Fitting a nanobody to an aromatic patch on an OmpA-like domain

Exposed aromatic rings beside charged groups pose a double problem for a binder, which must cover the rings while replacing the hydrogen bonds that their polar neighbours made with water. Such a site lay along a helix and adjoining loops of an OmpA-like domain-containing protein from Gammaproteobacteria. All structures and outcomes here came from comparing computer predictions, not from measurement.

Target sequence: MLWQIIVVFFSINLSLADKVDESSMLKTSNPKIQFLTKYIFKTELPSATRYTISTDALFKEDLSYMPQIDQTLSPIVEASKSARRVLIHAFSDAGLQDRIGVAISNEQAQRVMDYLWFKGINYNVMAAQGMGFSEERLLNNKEVLGDFFNRRIEIDIN

Starting nanobody: QVQLQESGGGLVQAGGSLRLSCAASGRTSSLYVMGWFRQAPGKEREFVAAVFLSTGSTYYADSVKGRFTISRDNAKNTVFLQMNSLKPEDTAVYYCAGINRSYGGINESNMAYWGKGTQVTVSS

Structure prediction before any mutation:
């Protein structure tokens, strides 16, 4: 599928995600979390601003957009307008570590990229990838962040 | 390159329905989005609806939400516009359009390919 080839072409962004994970030594410095809404928070990283959005706020069960998606993603659209890079990672629930979780999260990441493209964000600054299940530190902060963020989209904007 | 051919236009009474089709041929693998624009007499061409060819995600202008449905034939490079509850203000030439993966946004300057248009006339 030609679309699959294009997604693979942007897989270079996976190595950038590893660099973001390299800042794990900085996790001991308690990175600042700022809630924009109950569905979205942002984290300032050394080289990017990360927006974290629960996929429950973005998608219905059939992966169509929730009716309020414009309101939900408005801050991300605004932040992306002047960005040099917009990196979109989707994460599935803990019980979906296999190919199913990767496939669902790939579709979610792509649908977020399509949405941003529709809102005018340049295709060549964006990359989207589903990561399946990930044991991020957000999962370890469950009591602070709630279950909404076990299934999430992370959007890194530089 | 890519040719777009509309069909299905015509005359219909207010409250009626029409279904437009747009078949894409040629080097269609470059298409990212297909959609519909319309131009009423004396007005600028305006966006109506779009569908992303890989994901099936859809978008609508506010003026047609809930009345029009865009869809894609899974097996072919054809998109459809089902127009229900038609109003006299929907009278226009409807153009099929196609976009590659270049700049973001649905607007005339980003359209790579245009059909010749099909007339829709809604009588009161």
């Amino acid at each position: 599928m030609l679309w699959q080839i294009i997604v693979v072409f942007f897989s270079i962004n996976l190595s950038l995600a590893d660099k973001v994970d390299e800042s794990s030594m900085l996790k001991t410095s308690n990175p600042k979390i700022q809630f924009l809404t109950k569905y979205i928070f942002k984290t300032e990283l050394p080289s990017a601003t990360r927006y974290t959005i629960s996929t429950d706020a973005l998608f219905k069960e059939d992966l169509s957009y929730m009716p309020q998606i414009d309101q939900t993603l408005s801050p991300i659209v605004e932040a992306s307008k002047s960005a040099r890079r917009v990196l979109i990672h989707a994460f599935s629930d803990a019980g979906l570590q296999d190919r199913i979780g990767v496939a669902i999260s790939n579709e979610q990441a792509q649908r977020v990229m399509d949405y941003l493209w529709f809102k005018g964000i340049n295709y060549n600054v964006m990359a989207a990838q589903g990561m399946g299940f990930s044991e991020e530190r957000l999962l370890n902060n469950k009591e602070v962040l709630g279950d909404f963020f076990n299934r999430r989209i992370e959007i890194d904007i530089n | 390159q890519v040719q777009l051919q509309e069909s299905g236009g015509g005359l219909v009474q207010a409250g009626g329905s029409l279904r437009l089709s747009c078949a894409a041929s040629g080097r269609t693998s470059s298409l990212y989005v297909m959609g519909w624009f319309r131009q009423a007499p004396g007005k600028e061409r305006e966006f109506v609806a779009a569908v992303f060819l890989s994901t099936g995600s859809t978008y609508y202008a506010d003026s047609v939400k809930g009345r029009f449905t865009i869809s894609r034939d899974n097996a072919k490079n054809t998109v459809f516009l089902q127009m229900n509850s038609l109003k006299p203000e929907d009278t226009a030439v409807y153009y099929c359009a196609g976009i590659n993966r270049s700049y973001g946004g649905i607007n005339e300057s980003n359209m790579a390919y245009w059909g010749k248009g099909t007339q829709v006339t809604v009588s009161s």

Residues are numbered sequentially along each chain, not by an antibody scheme, and every substitution was in the nanobody. Its three binding loops, CDR1 to CDR3, initially gathered around target D114, W117 and F118.

The first variant carried Y32W in CDR1, where tyrosine hydrogen-bonded to target D114 and lay against target W117. It ranked lower than the starting design and could not be placed reliably on the target. The larger ring may have been hard to accommodate.

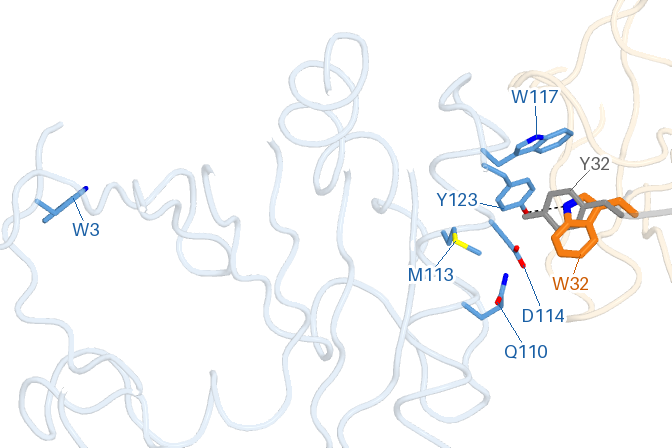
Y32W is shown with the old side chain in gray, the new one in orange, and target residues including D114, W117 and Y123 in blue. Each close-up shows one of several predicted models, with close polar atoms joined by dashes; the description keeps to bonds found in a majority of the models.

F52L and S57Y were combined in CDR2. F52 rested against target D114, W117 and F118, while S57 only grazed target Y65, R111 and D114. Predicted binding was far weaker, and no dependable arrangement emerged. Loss of the ring at 52 or crowding at 57 could have been responsible.

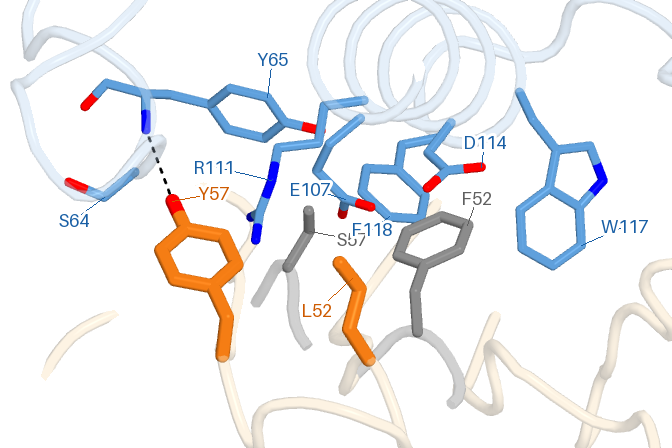
F52L and S57Y appear with target Y65, R111, D114, W117 and F118.

In CDR3, I106P replaced an isoleucine that touched target W117 and F118. The predicted effect was positive, and this became the working design. Proline kept contact with both rings. Elsewhere, binder F52 reached target Y123 and binder S57 hydrogen-bonded to target D114, while binder Y32 let go of target D114 and W117. Proline restricts the backbone, so it may have steadied a useful loop shape while still offering a nonpolar surface.

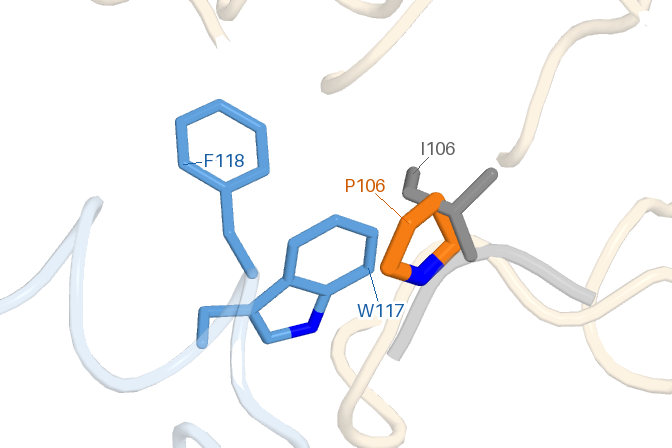
I106P is shown beside target W117 and F118.

The next variant paired V33D in CDR1 with S102K in CDR3. V33 touched target W117, and S102 lay against target Y123, with backbone hydrogen bonds to both of those residues. The pair ranked lower than the working design. D33 made no lasting contact, and K102 merely brushed target N122, Y123 and N124. Aspartate was probably a poor partner for the tryptophan ring, although the lost bonds at 102 could also explain the decline.

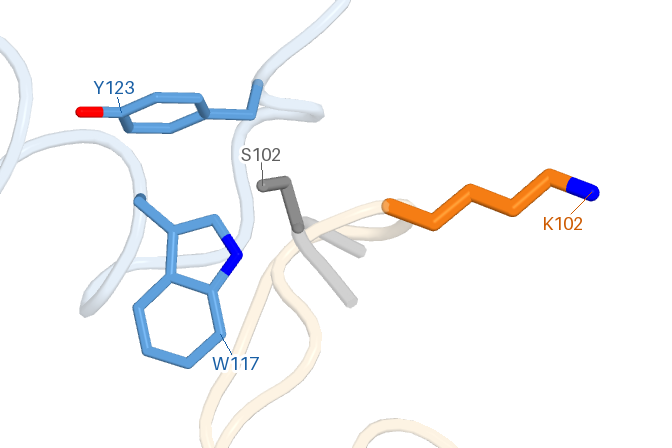
S102K is shown with target W117 and Y123.

Y103I altered a CDR3 residue that made a backbone hydrogen bond to target W117. The predicted effect was strongly negative, leaving the nanobody's placement uncertain. The earlier contact did not explain this, since isoleucine offers the same backbone groups.

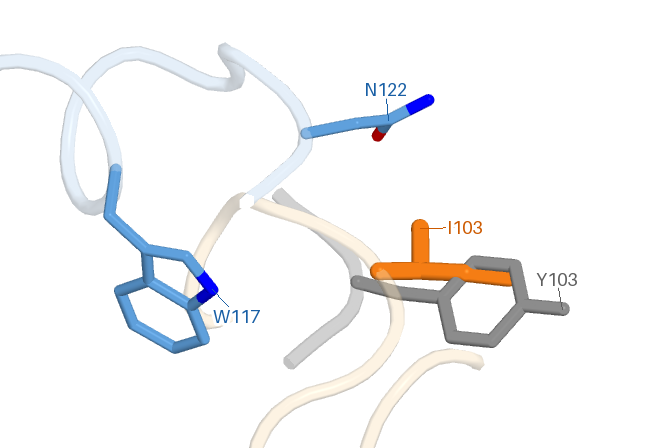
Y103I appears near target W117 and N122.

S102R and G105N came together in CDR3. S102 bonded to target W117 and Y123, and G105 was joined backbone to backbone with target W117. Predicted binding was much weaker, with no trustworthy model of the complex. Glycine permits turns that other residues strain to make, so its loss was a plausible cause, but the arginine's effect could not be separated.

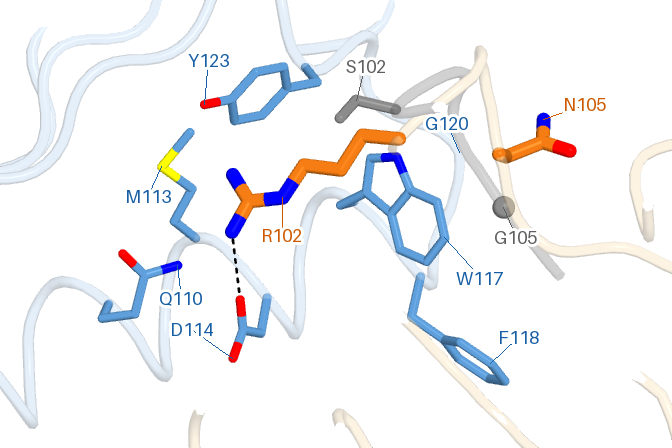
S102R and G105N are shown with target residues including W117, F118 and Y123.

N107S changed a CDR3 asparagine that had no persistent contact with the target. The variant ranked far lower, and its position on the target was unresolved. Direct contacts offered no explanation, though the asparagine may have supported the loop from within.

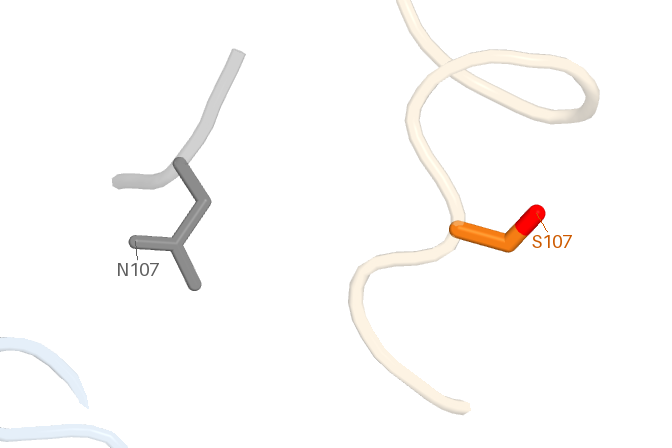
The N107S variant is laid onto the earlier design's pose, with no target residue close enough to draw.

T55S in CDR2 was combined with I99L in CDR3. T55 made a backbone hydrogen bond to target R111 and also bonded to target D114, while I99 lightly touched target W117. The predicted effect was large and negative. L99 settled against target W117, but S55 kept only the bond to target D114, and binder S102 lost its backbone pairing with target Y123. The added packing apparently did not repay the lost hydrogen bonds.

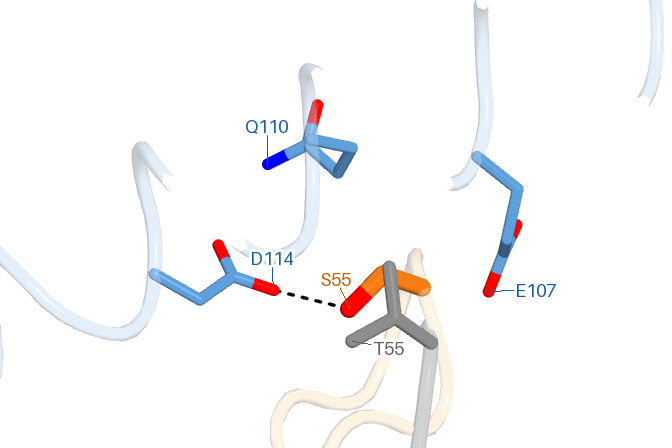
T55S is shown with target E107, Q110 and D114.

Y103I was then tried alongside T58A in CDR2. T58 skimmed target Y65 and F118, and Y103 had its backbone bond to target W117. Predicted binding was stronger, and both substitutions joined I106P in the working design. Contacts at the two positions were unchanged, but binder Y59 gained a hydrogen bond to target D70 and packing against target D70 and Y115. Since Y103I alone had fared badly in the same background, T58A made the difference, perhaps by letting the neighbouring tyrosine shift.

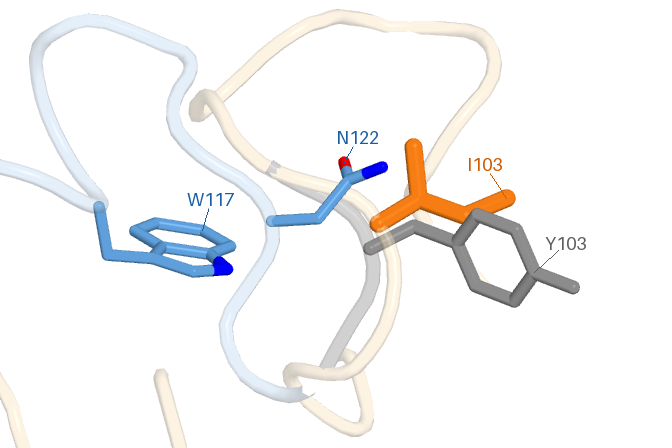
Y103I, here made with T58A, appears beside target W117 and N122.

V33A shortened the CDR1 valine that rested on target W117. This variant ranked far lower. Alanine made no stable contact, binder R101 lost its hold on target W117, and binder F52 parted from target Y123. Valine's branched side chain probably filled a space beside the tryptophan that helped seat the other loops.

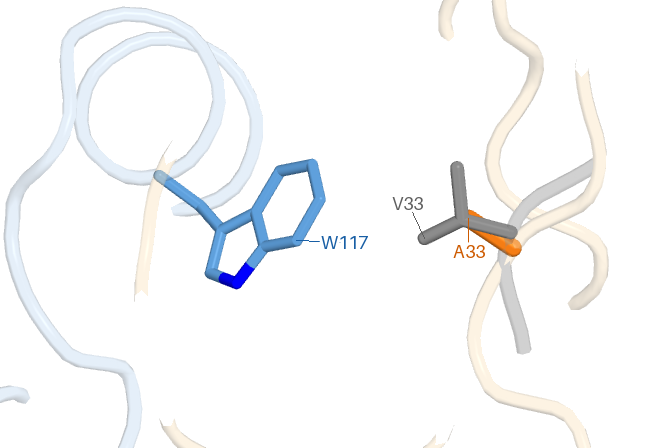
V33A is shown next to target W117.

F52L was next paired with S102Q. F52 touched target D114, W117, F118 and Y123, and S102 bonded to the backbone of target Y123. The predicted effect was negative. Leucine reached the same partners as phenylalanine, but Q102 lost the backbone bond, and binder R101 withdrew from target W117 and Y123. This suggested a disturbed CDR3, without clearing the leucine of blame.

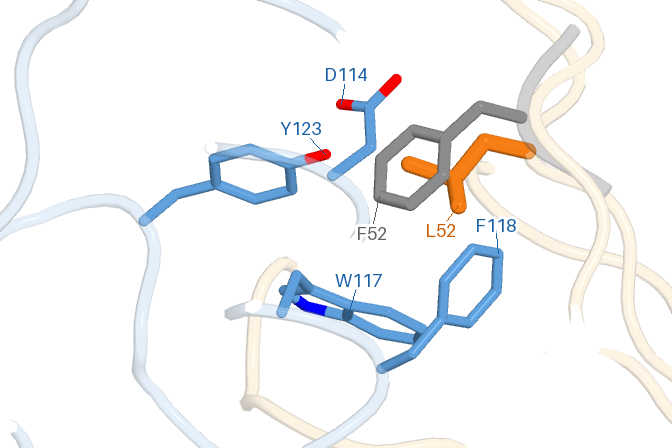
F52L appears among target D114, W117, F118 and Y123.

Another variant combined Y32K with I99V. By then Y32 had no regular target partner, whereas I99 lay against target W117. It ranked higher, and both substitutions were carried forward. V99 retained the tryptophan contact, K32 made no steady contact, and binder Y59 lost its packing against target K119. A smaller branched residue seemed sufficient at 99, but the contacts did not account for the gain.

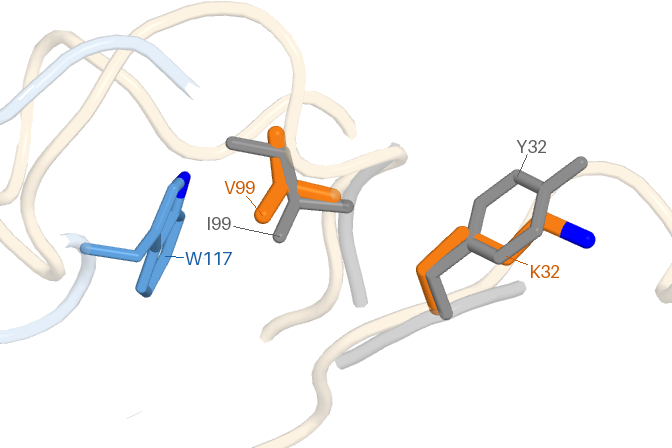
I99V and Y32K are shown with target W117.

F52M and S57Q changed CDR2, where F52 spanned target D114, W117, F118 and Y123, and S57 hydrogen-bonded to target D114. Predicted binding was far weaker. Methionine missed target Y123, glutamine turned from target D114 to Y65 and R111, and binder Y59 lost target D70 and Y115. The two flexible side chains may have shifted the loop, though neither was tested alone.

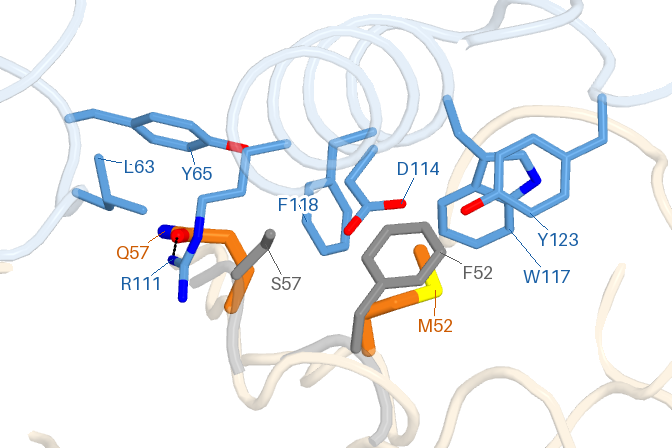
F52M and S57Q appear with target residues including Y65, R111, D114, W117 and Y123.

R101N and S102L replaced neighbours in CDR3. R101 lay against target W117 and Y123, with a backbone bond to the former, and S102 paired with the backbone of the latter. The predicted effect was about neutral, and the working design was retained. N101 disengaged, but L102 packed against both rings and made backbone bonds to both residues. Leucine seemed to take over the arginine's role, so a larger residue at 102 was tolerable in this setting.

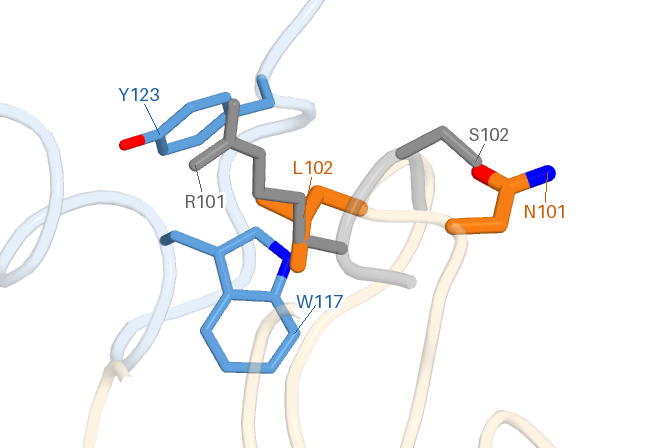
S102L and R101N are shown beside target W117 and Y123.

A58T, a reversion, was combined with I103P. A58 grazed target Y65 and F118, and I103 made a backbone bond to target W117. The variant ranked lower. Both positions kept those contacts, but binder Y59 lost target D70 and Y115, the partners it had gained when alanine arrived. This supported an indirect role for position 58, although proline may also have contributed.

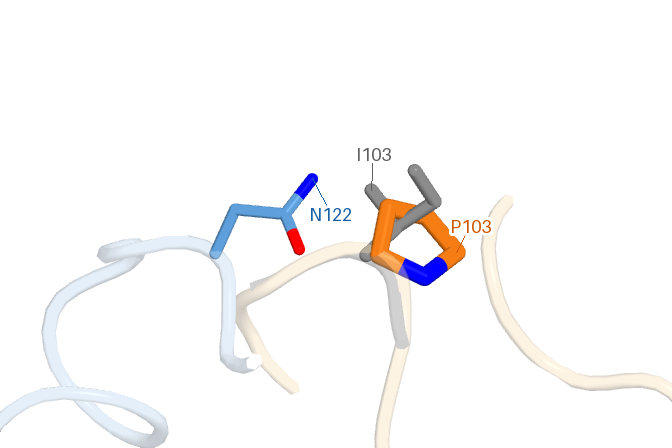
I103P is shown near target N122.

The best design overall carried Y32K, T58A, I99V, Y103I and I106P. Its predicted binding was far stronger than that of the starting nanobody, and its interface was modelled with confidence.

Final sequence: QVQLQESGGGLVQAGGSLRLSCAASGRTSSLKVMGWFRQAPGKEREFVAAVFLSTGSAYYADSVKGRFTISRDNAKNTVFLQMNSLKPEDTAVYYCAGVNRSIGGPNESNMAYWGKGTQVTVSS

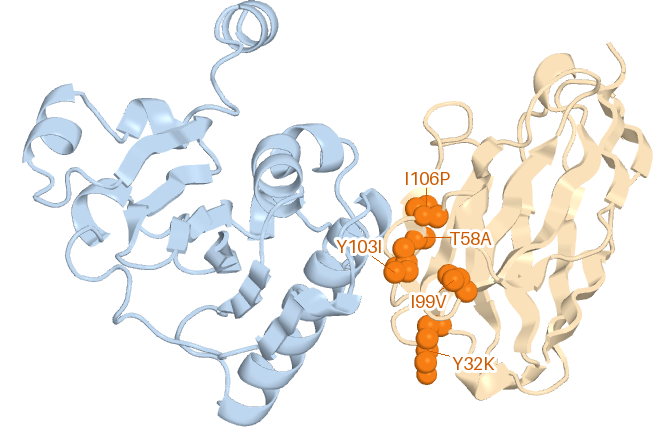
The whole final complex is shown with the target in pale blue, the binder in pale orange, and side chains that differ from the start as orange spheres.

The predictions favored nonpolar cover for target W117, F118 and Y123, supplied by valines at binder positions 33 and 99, phenylalanine at 52, proline at 106, and either the long side chain of R101 or a leucine at 102. Backbone hydrogen bonds from binder residues 101 to 105 fastened CDR3 to target W117, N122 and Y123. At the polar edge, the favored design met target D114 with the small hydroxyl-bearing T55 and S57. It met target D70 with a salt bridge from framework K65 and a hydrogen bond from binder Y59, apparently helped by alanine at 58.

The predictions disfavored alanine at binder position 33, tryptophan at 32, serine at 107, and isoleucine at 103 without alanine at 58. Variants that put a charge at 33, enlarged 57, or replaced F52, T55 or G105 also ranked lower, although each of those warnings rested on paired substitutions.